A nanobody against a DUF1795 domain-containing protein

The target is a DUF1795 domain-containing protein from Verrucomicrobiae. All structures here are modelled, and every effect on binding is a prediction, not a measurement.

Target sequence: MLRIKPRKGFLPDTQAGSVEGRFLGGKLYEVTVHYSDPEASAQMMDGRFEELRRQITAEQGKLTNNLQQRTVTDQFATKTRSFHREPVKGLFILLAFTEVEDLLRNKRDSKFSLIYRNDNMKEQILQALASPGK

Starting nanobody: QVQLVESGGGLVQAGGSLRLSCAASRSTFNLAYAGWYRQAPGKQRELVADIGLDDRTNYADSVKGRFTIARDNAKNTAYLQMNSLKPEDTAVYYCNAKLDLTSTESLWGQGTQVTVSS

Co-folded model of the target and the binder:
Amino acid sequence: MLRIKPRKGFLPDTQAGSVEGRFLGGKLYEVTVHYSDPEASAQMMDGRFEELRRQITAEQGKLTNNLQQRTVTDQFATKTRSFHREPVKGLFILLAFTEVEDLLRNKRDSKFSLIYRNDNMKEQILQALASPGK
Amino acid sequence: QVQLVESGGGLVQAGGSLRLSCAASRSTFNLAYAGWYRQAPGKQRELVADIGLDDRTNYADSVKGRFTIARDNAKNTAYLQMNSLKPEDTAVYYCNAKLDLTSTESLWGQGTQVTVSS
């Protein structure tokens, strides 16, 4: 798994925190963009997420809402809402927003991620990431 | 502390089958991502198969048609069914997982040995 700093024009984004790529046999099949801002309120992060969701909806069509996912570990409790779409055969888009409660530090945080996944469509994934808002 | 527990490895004759399991301990959650990696002696660790929250799977060319990854969310467990095993499949198999898709870190198991004899 490779983590790189985002560059302008590579991602459909205004404020990405990090990017990961997954490779199989040297071929890129998944890109995840992580958005976090320790200085932003939960309301600001929700607004940024909803703005990104609107942008992707305009370009790719209406996203399907998934059931809320919850996790509980010794250190964290999370709630994740997510939305997905397969706009062309072989390209899967997932948006996920997570509220995190750090049970050891009594802190809450919000973050979200954009995932493009498809080993048969890596050129289209790279083009979508390079031309945000086209 | 959440730990991944791998099981199902062992010694098997060529042509045989094994099913590996990877379960997360001490938590109630669905695995958002699970992947199986393997490392043979003297080689680098390589991805064998993975499955995302969308249930889309990817396989290394060397195992396509022989291996199947699956997930049972009710049991918080990922599986790797390995059929038609070959001596070159001999390796330590490691599970890698994310608890949610927004995590920047993942968990690793300790590994389970698979040995395929001719």

Residues are numbered sequentially along each chain, not by an antibody scheme. The nanobody sits mainly on the target's strands. Its CDR1 loop pairs backbones with target Val72 through Thr28 and lays Tyr33 against target Arg22. In CDR2, Asp50 and Arg56 form salt bridges with target Arg117 and Glu86, respectively. In CDR3, Lys98 pairs with target Glu20, while the loop's Leu101 and Thr102 rest on the strands.

1. In our computational screen, Asn58Lys is predicted to weaken binding greatly. In the starting design, which remains the running best, this CDR2 asparagine lies against target Leu24, Tyr29 and Asp119. The lysine variant has no reliable pose. A longer, positive side chain may be unwelcome so near target Arg117.

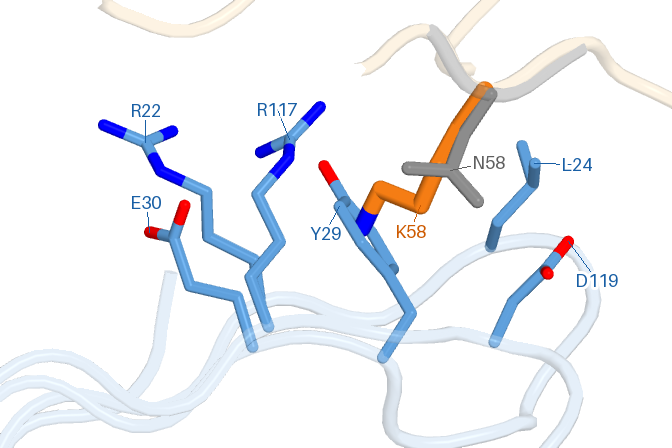
Asn58Lys overlaid on the earlier pose, with the old side chain gray, the new one orange, and target residues including Tyr29, Arg117 and Asp119 blue. In every panel, a dashed line is a polar contact in that particular model; the text counts only contacts that most of the models share.

2. The predicted affinity conferred by Ser103Ile falls far below that of the running best. The CDR3 serine only grazes target Glu20, His34 and Lys111, yet the variant cannot be placed with confidence. Such faint contacts do not explain the loss, though a bulky, branched residue might distort the loop.

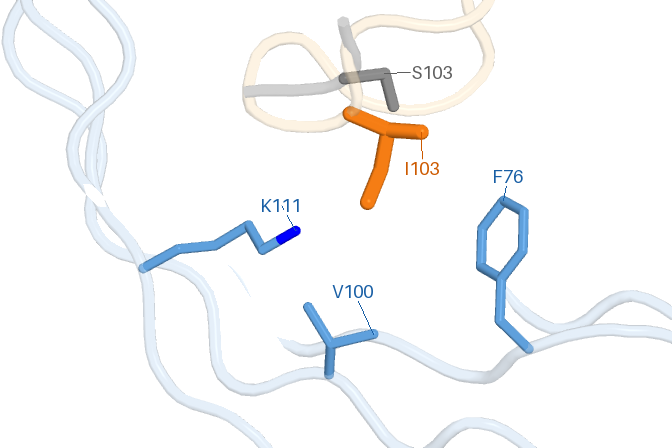
Ser103Ile, with target Phe76, Val100 and Lys111.

3. With Asp100Met and Thr104Ala in place, the modelled binder appears to underperform the running best by a wide margin. In CDR3, Asp100 skims target Thr78, Thr80, Thr98 and Lys111, and binder Thr104 leans on target His34. No dependable pose survives their replacement, and either edit could be responsible.

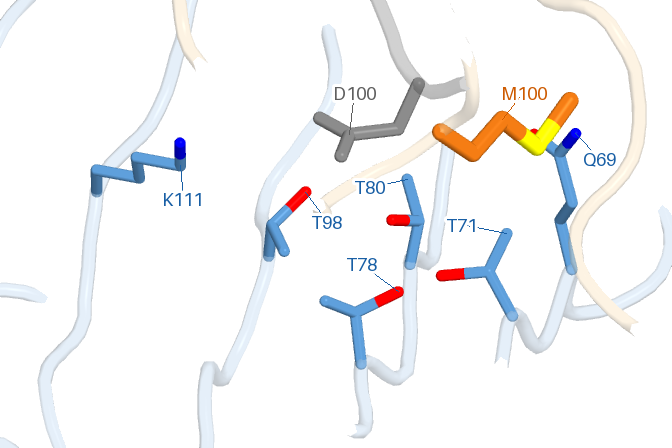
Asp100Met overlaid on the earlier pose, with target Thr78, Thr80, Thr98 and Lys111.

4. Ser27Ala is predicted to leave binding about unchanged, and is not kept. Serine and alanine alike only brush target Val72 and Thr73, suggesting that this CDR1 hydroxyl contributes little. A salt bridge appears between binder Arg26 and target Asp74, without evident benefit.

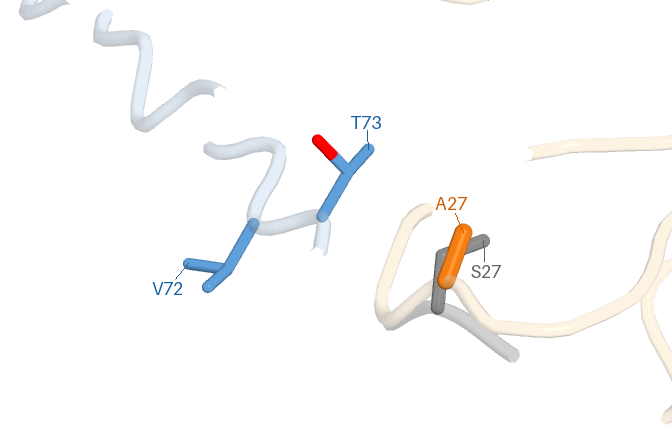
Ser27Ala, with target Val72 and Thr73.

5. The computed affinity with Arg56Met roughly equals that of the running best, so arginine stays. Methionine gives up the salt bridge to target Glu86, keeps the backbone hydrogen bond to target Arg117, and settles against that residue and target Phe92. Packing by a flexible, nonpolar chain plausibly offsets the lost charge pair.

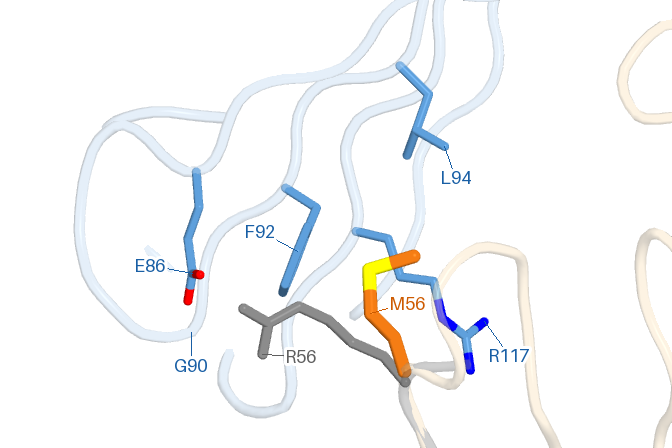
Arg56Met, with target Glu86, Phe92 and Arg117.

6. With Asn58Thr in place, the binder is predicted to outbind the running best, and the edit is carried forward. Threonine stays against target Tyr29, lets go of target Leu24 and Asp119, and gains a hydrogen bond to target Arg117. A short, neutral side chain with a hydroxyl seems to suit this arginine's surroundings better than asparagine or lysine.

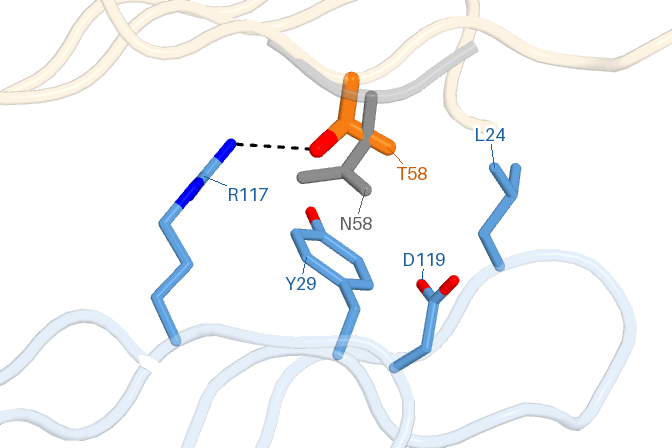
Asn58Thr, with target Leu24, Tyr29, Arg117 and Asp119.

7. Together, Ser27Ala and Asp100Pro are predicted to weaken binding. Binder Ala27 makes no lasting contact, and although the proline meets target Thr98 more closely than aspartate does, binder Leu101 loses contact with target Ala96. Since Ser27Ala alone is neutral in the starting design, suspicion falls on proline, which may constrain CDR3 unfavorably.

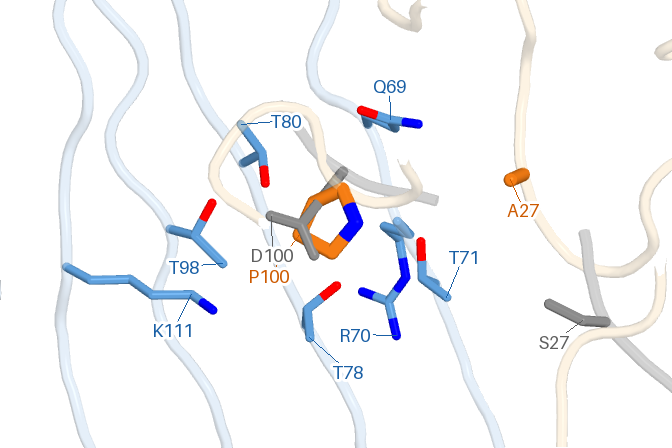
Asp100Pro and Ser27Ala, with target Thr71, Thr78, Thr80 and Thr98.

8. The modelled affinity conferred by Asp50Phe and Ser103Tyr trails that of the running best. The aspartate's hydrogen bond to target Tyr29 and salt bridge to target Arg117 vanish, and the binder shifts. The phenylalanine now meets target Lys122 and Leu126, and the new tyrosine meets target Phe76, Thr78 and Val100. Binder Tyr33 and Leu47 leave target Arg22 and Leu24, respectively. The new packing apparently cannot repay these losses.

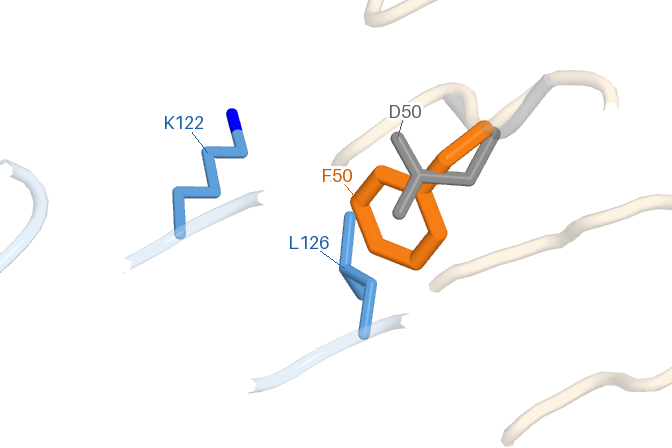
Asp50Phe, with the old binder overlaid on the new pose beside target Lys122 and Leu126.

9. Carrying Asp50Gln and Arg56Phe, the binder is expected to fall far short of the running best. Neither neutral replacement can maintain the original salt bridges to target Arg117 and Glu86, and no credible pose emerges. Removing both charge pairs at once may leave CDR2 unanchored.

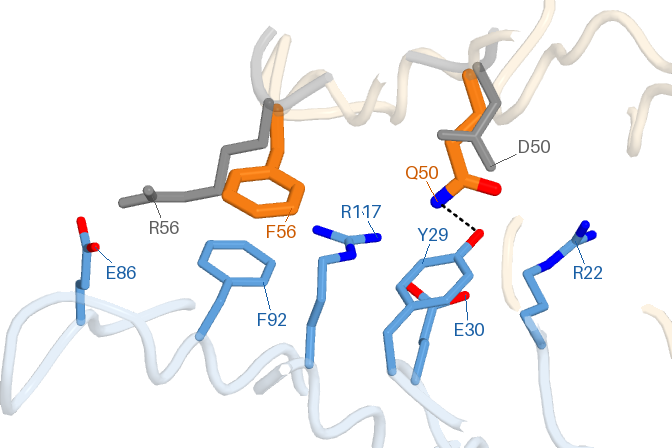
Asp50Gln and Arg56Phe, with target Tyr29, Glu86, Phe92 and Arg117.

10. In the screen, Tyr33Glu with Arg56His is predicted to weaken binding sharply. The tyrosine lies along target Arg22 and hydrogen-bonds to it, while the binder's arginine engages target Glu86 and Phe92. Glutamate might pair with target Arg22 but offers no ring, and histidine is shorter than arginine and mostly neutral. The variant's pose is uncertain, and the two effects cannot be separated.

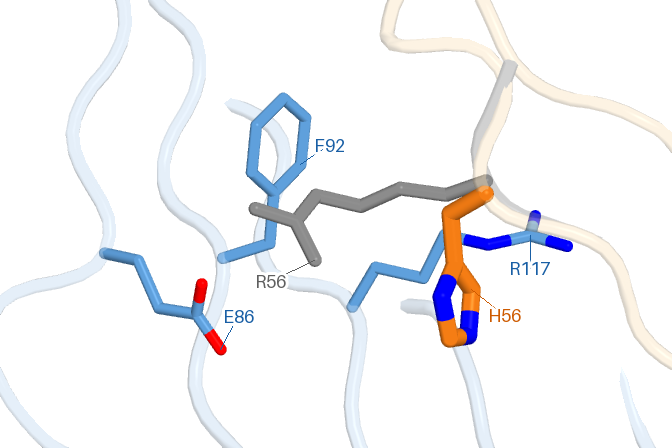
Arg56His overlaid on the earlier pose, with target Glu86, Phe92 and Arg117.

11. The predicted affinity with Arg56Leu and Leu99Ser lags far behind that of the running best. The first edit removes the charge facing target Glu86. The second shrinks a CDR3 residue that holds target Thr71 through packing and a backbone hydrogen bond. Either loss could explain why the variant has no convincing placement.

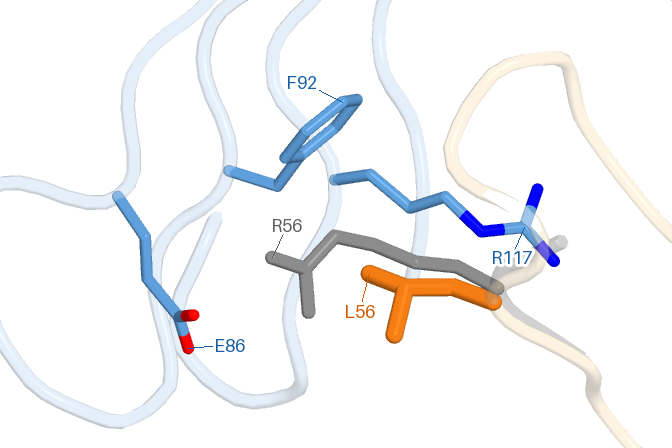
Arg56Leu overlaid on the earlier pose, with target Glu86, Phe92 and Arg117.

12. With Phe29Ser and Asp54Glu in place, the modelled binder appears to outbind the running best, and both edits are kept. Binder Phe29 has no stable contact by this stage, whereas serine touches and hydrogen-bonds to target Thr71. The glutamate still rests on target His84 and Phe92 but lacks the aspartate's hydrogen bond to that histidine. Binder Thr28 also regains its backbone pairing with target Val72. A smaller residue may help CDR1 settle, although neither edit is tested alone.

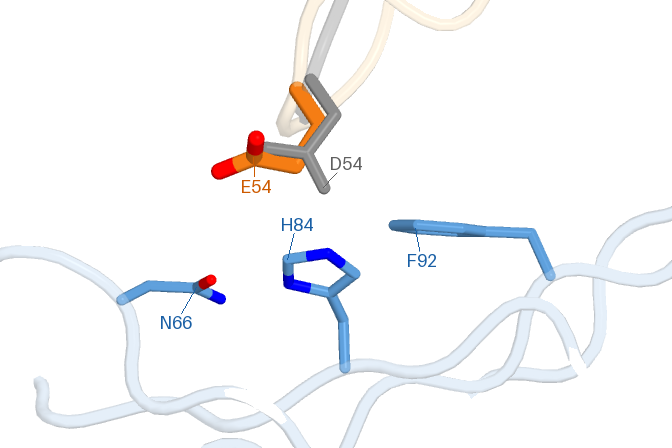
Asp54Glu, with target Asn66, His84 and Phe92.

13. Arg56Tyr is predicted to weaken binding severely. Arginine bridges to target Glu86 and lies on target Phe92, while the tyrosine variant yields no trustworthy pose. Given the earlier tolerance of methionine, the rigid ring may matter more than the missing charge.

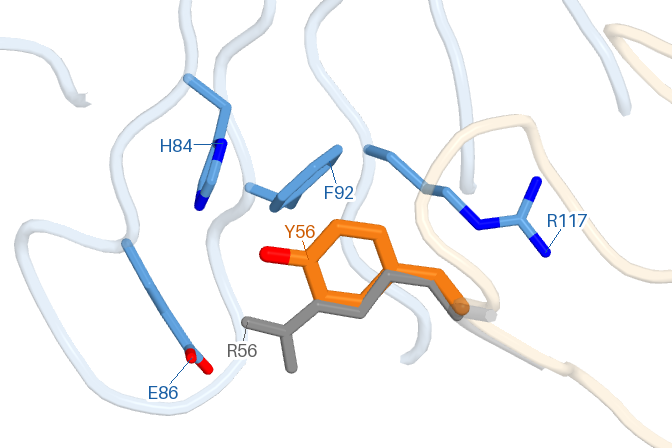
Arg56Tyr overlaid on the earlier pose, with target His84, Glu86, Phe92 and Arg117.

14. The computed affinity conferred by Leu101Pro and Thr104Ser exceeds that of the running best, and both are carried forward. Proline trades the leucine's contacts with target Leu94 and Ile115 for target Thr80 and Ala96. Serine, like threonine, makes a backbone hydrogen bond to target Arg3 and touches target His34. Proline may steady CDR3 in a fitting shape, but the gain belongs to the pair.

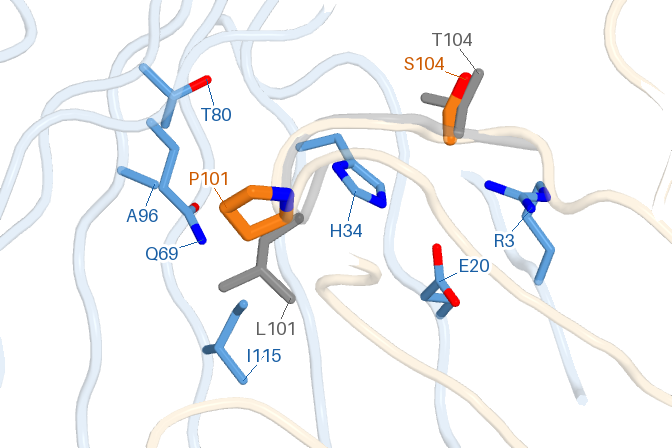
Leu101Pro and Thr104Ser, with target Arg3, His34, Thr80, Ala96 and Ile115.

15. With Gly52Ser and Ser104Thr, the binder is predicted to underperform the running best heavily. Binder position 52 has no lasting contact before or after. The pose moves, the restored threonine misses target Arg3 and His34, and binder Gln1, Val2 and Arg26 release the target's Thr73–Asp74 loop. Earlier designs accommodate this threonine, so the lost glycine is a plausible but unproven cause.

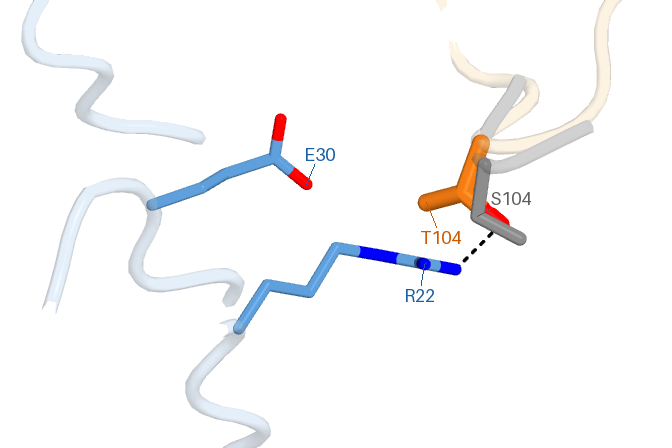
Ser104Thr, with the old binder overlaid on the new pose beside target Arg22 and Glu30.

16. Our screen predicts that Gly52Arg with Asp100Glu weakens binding greatly. The glycine has no steady partner, and the aspartate only skirts target Thr78, Thr80 and Thr98, so lost contacts hardly explain the variant's unresolved pose. One or both sites may lack room for a larger side chain.

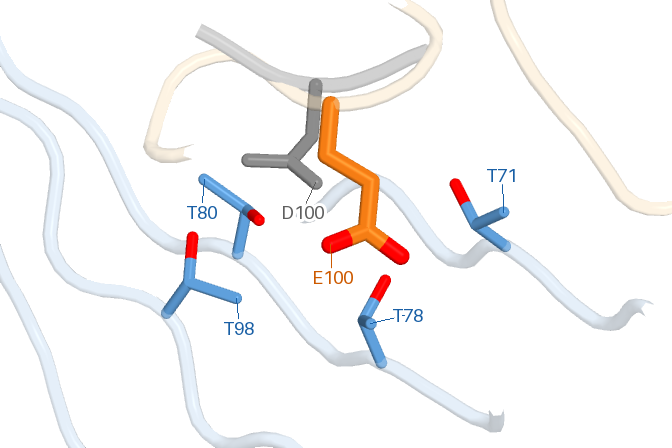
Asp100Glu overlaid on the earlier pose, with target Thr71, Thr78, Thr80 and Thr98.

17. The expected affinity with Ser29Thr and Asp50Ala trails that of the running best by a long way. Threonine keeps contact with target Thr71 and adds packing and hydrogen bonds at target Arg70, but alanine loses the aspartate's hold on target Tyr29 and Arg117. The missing carboxylate probably outweighs the additions in CDR1.

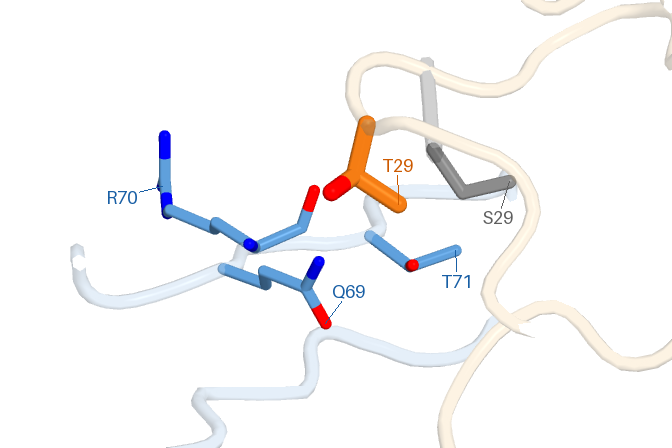
Ser29Thr, with target Gln69, Arg70 and Thr71.

18. With Tyr59Phe and Thr102Ser in place, the modelled binder appears far weaker than the running best. The tyrosine only glances off target Leu24, whereas the threonine nestles among target Ala96, Thr98, Lys111, Phe112 and Ser113 and hydrogen-bonds to target Thr98. The variant has no assured pose. Serine keeps a hydroxyl but lacks the methyl that may fill this site, though the other edit could also contribute.

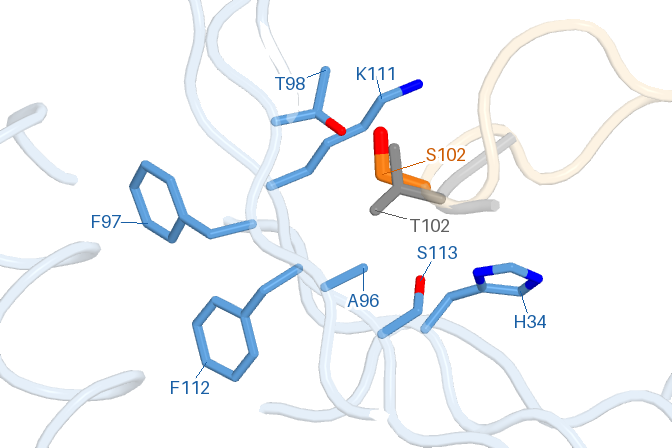
Thr102Ser overlaid on the earlier pose, with target Ala96, Thr98, Lys111, Phe112 and Ser113.

The overall best design comes from trial 14 and carries Phe29Ser, Asp54Glu, Asn58Thr, Leu101Pro and Thr104Ser. It is predicted to bind far better than the starting design, with a confidently modelled interface.

Final nanobody: QVQLVESGGGLVQAGGSLRLSCAASRSTSNLAYAGWYRQAPGKQRELVADIGLEDRTTYADSVKGRFTIARDNAKNTAYLQMNSLKPEDTAVYYCNAKLDPTSSESLWGQGTQVTVSS

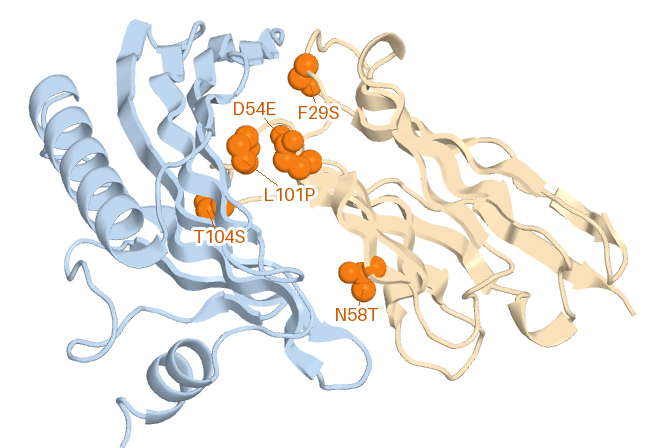
The final complex, with the target pale blue, the binder pale orange, and side chains that differ from the start as orange spheres.

The predictions favor a binder that meets target Tyr29 and Arg117 with a carboxylate at position 50 and a short hydroxyl side chain at 58. Asn58Thr is the only gain traced to a single edit, and every variant lacking binder Asp50 fares worse, though each has a second change. Beside target Glu86 and Phe92, binder position 56 appears to need a long, flexible chain such as arginine or methionine.

On the target's strands, the models favor binder Thr102 flanked by Pro101 and Ser104, along with the pairing of binder Ser29 at target Thr71 and binder Glu54 at target His84 and Phe92. The best design also retains its Tyr33 against target Arg22, its Lys98 opposite target Glu20, and the backbone pairing of CDR1 with target Val72.

In the binder, the predictions argue against lysine at 58, tyrosine at 56 and isoleucine at 103. More tentatively, from paired edits, they discourage other rings at 56 and replacing Gly52, Asp100 or Thr102. On this target, a binder residue with little contact is not necessarily free to change.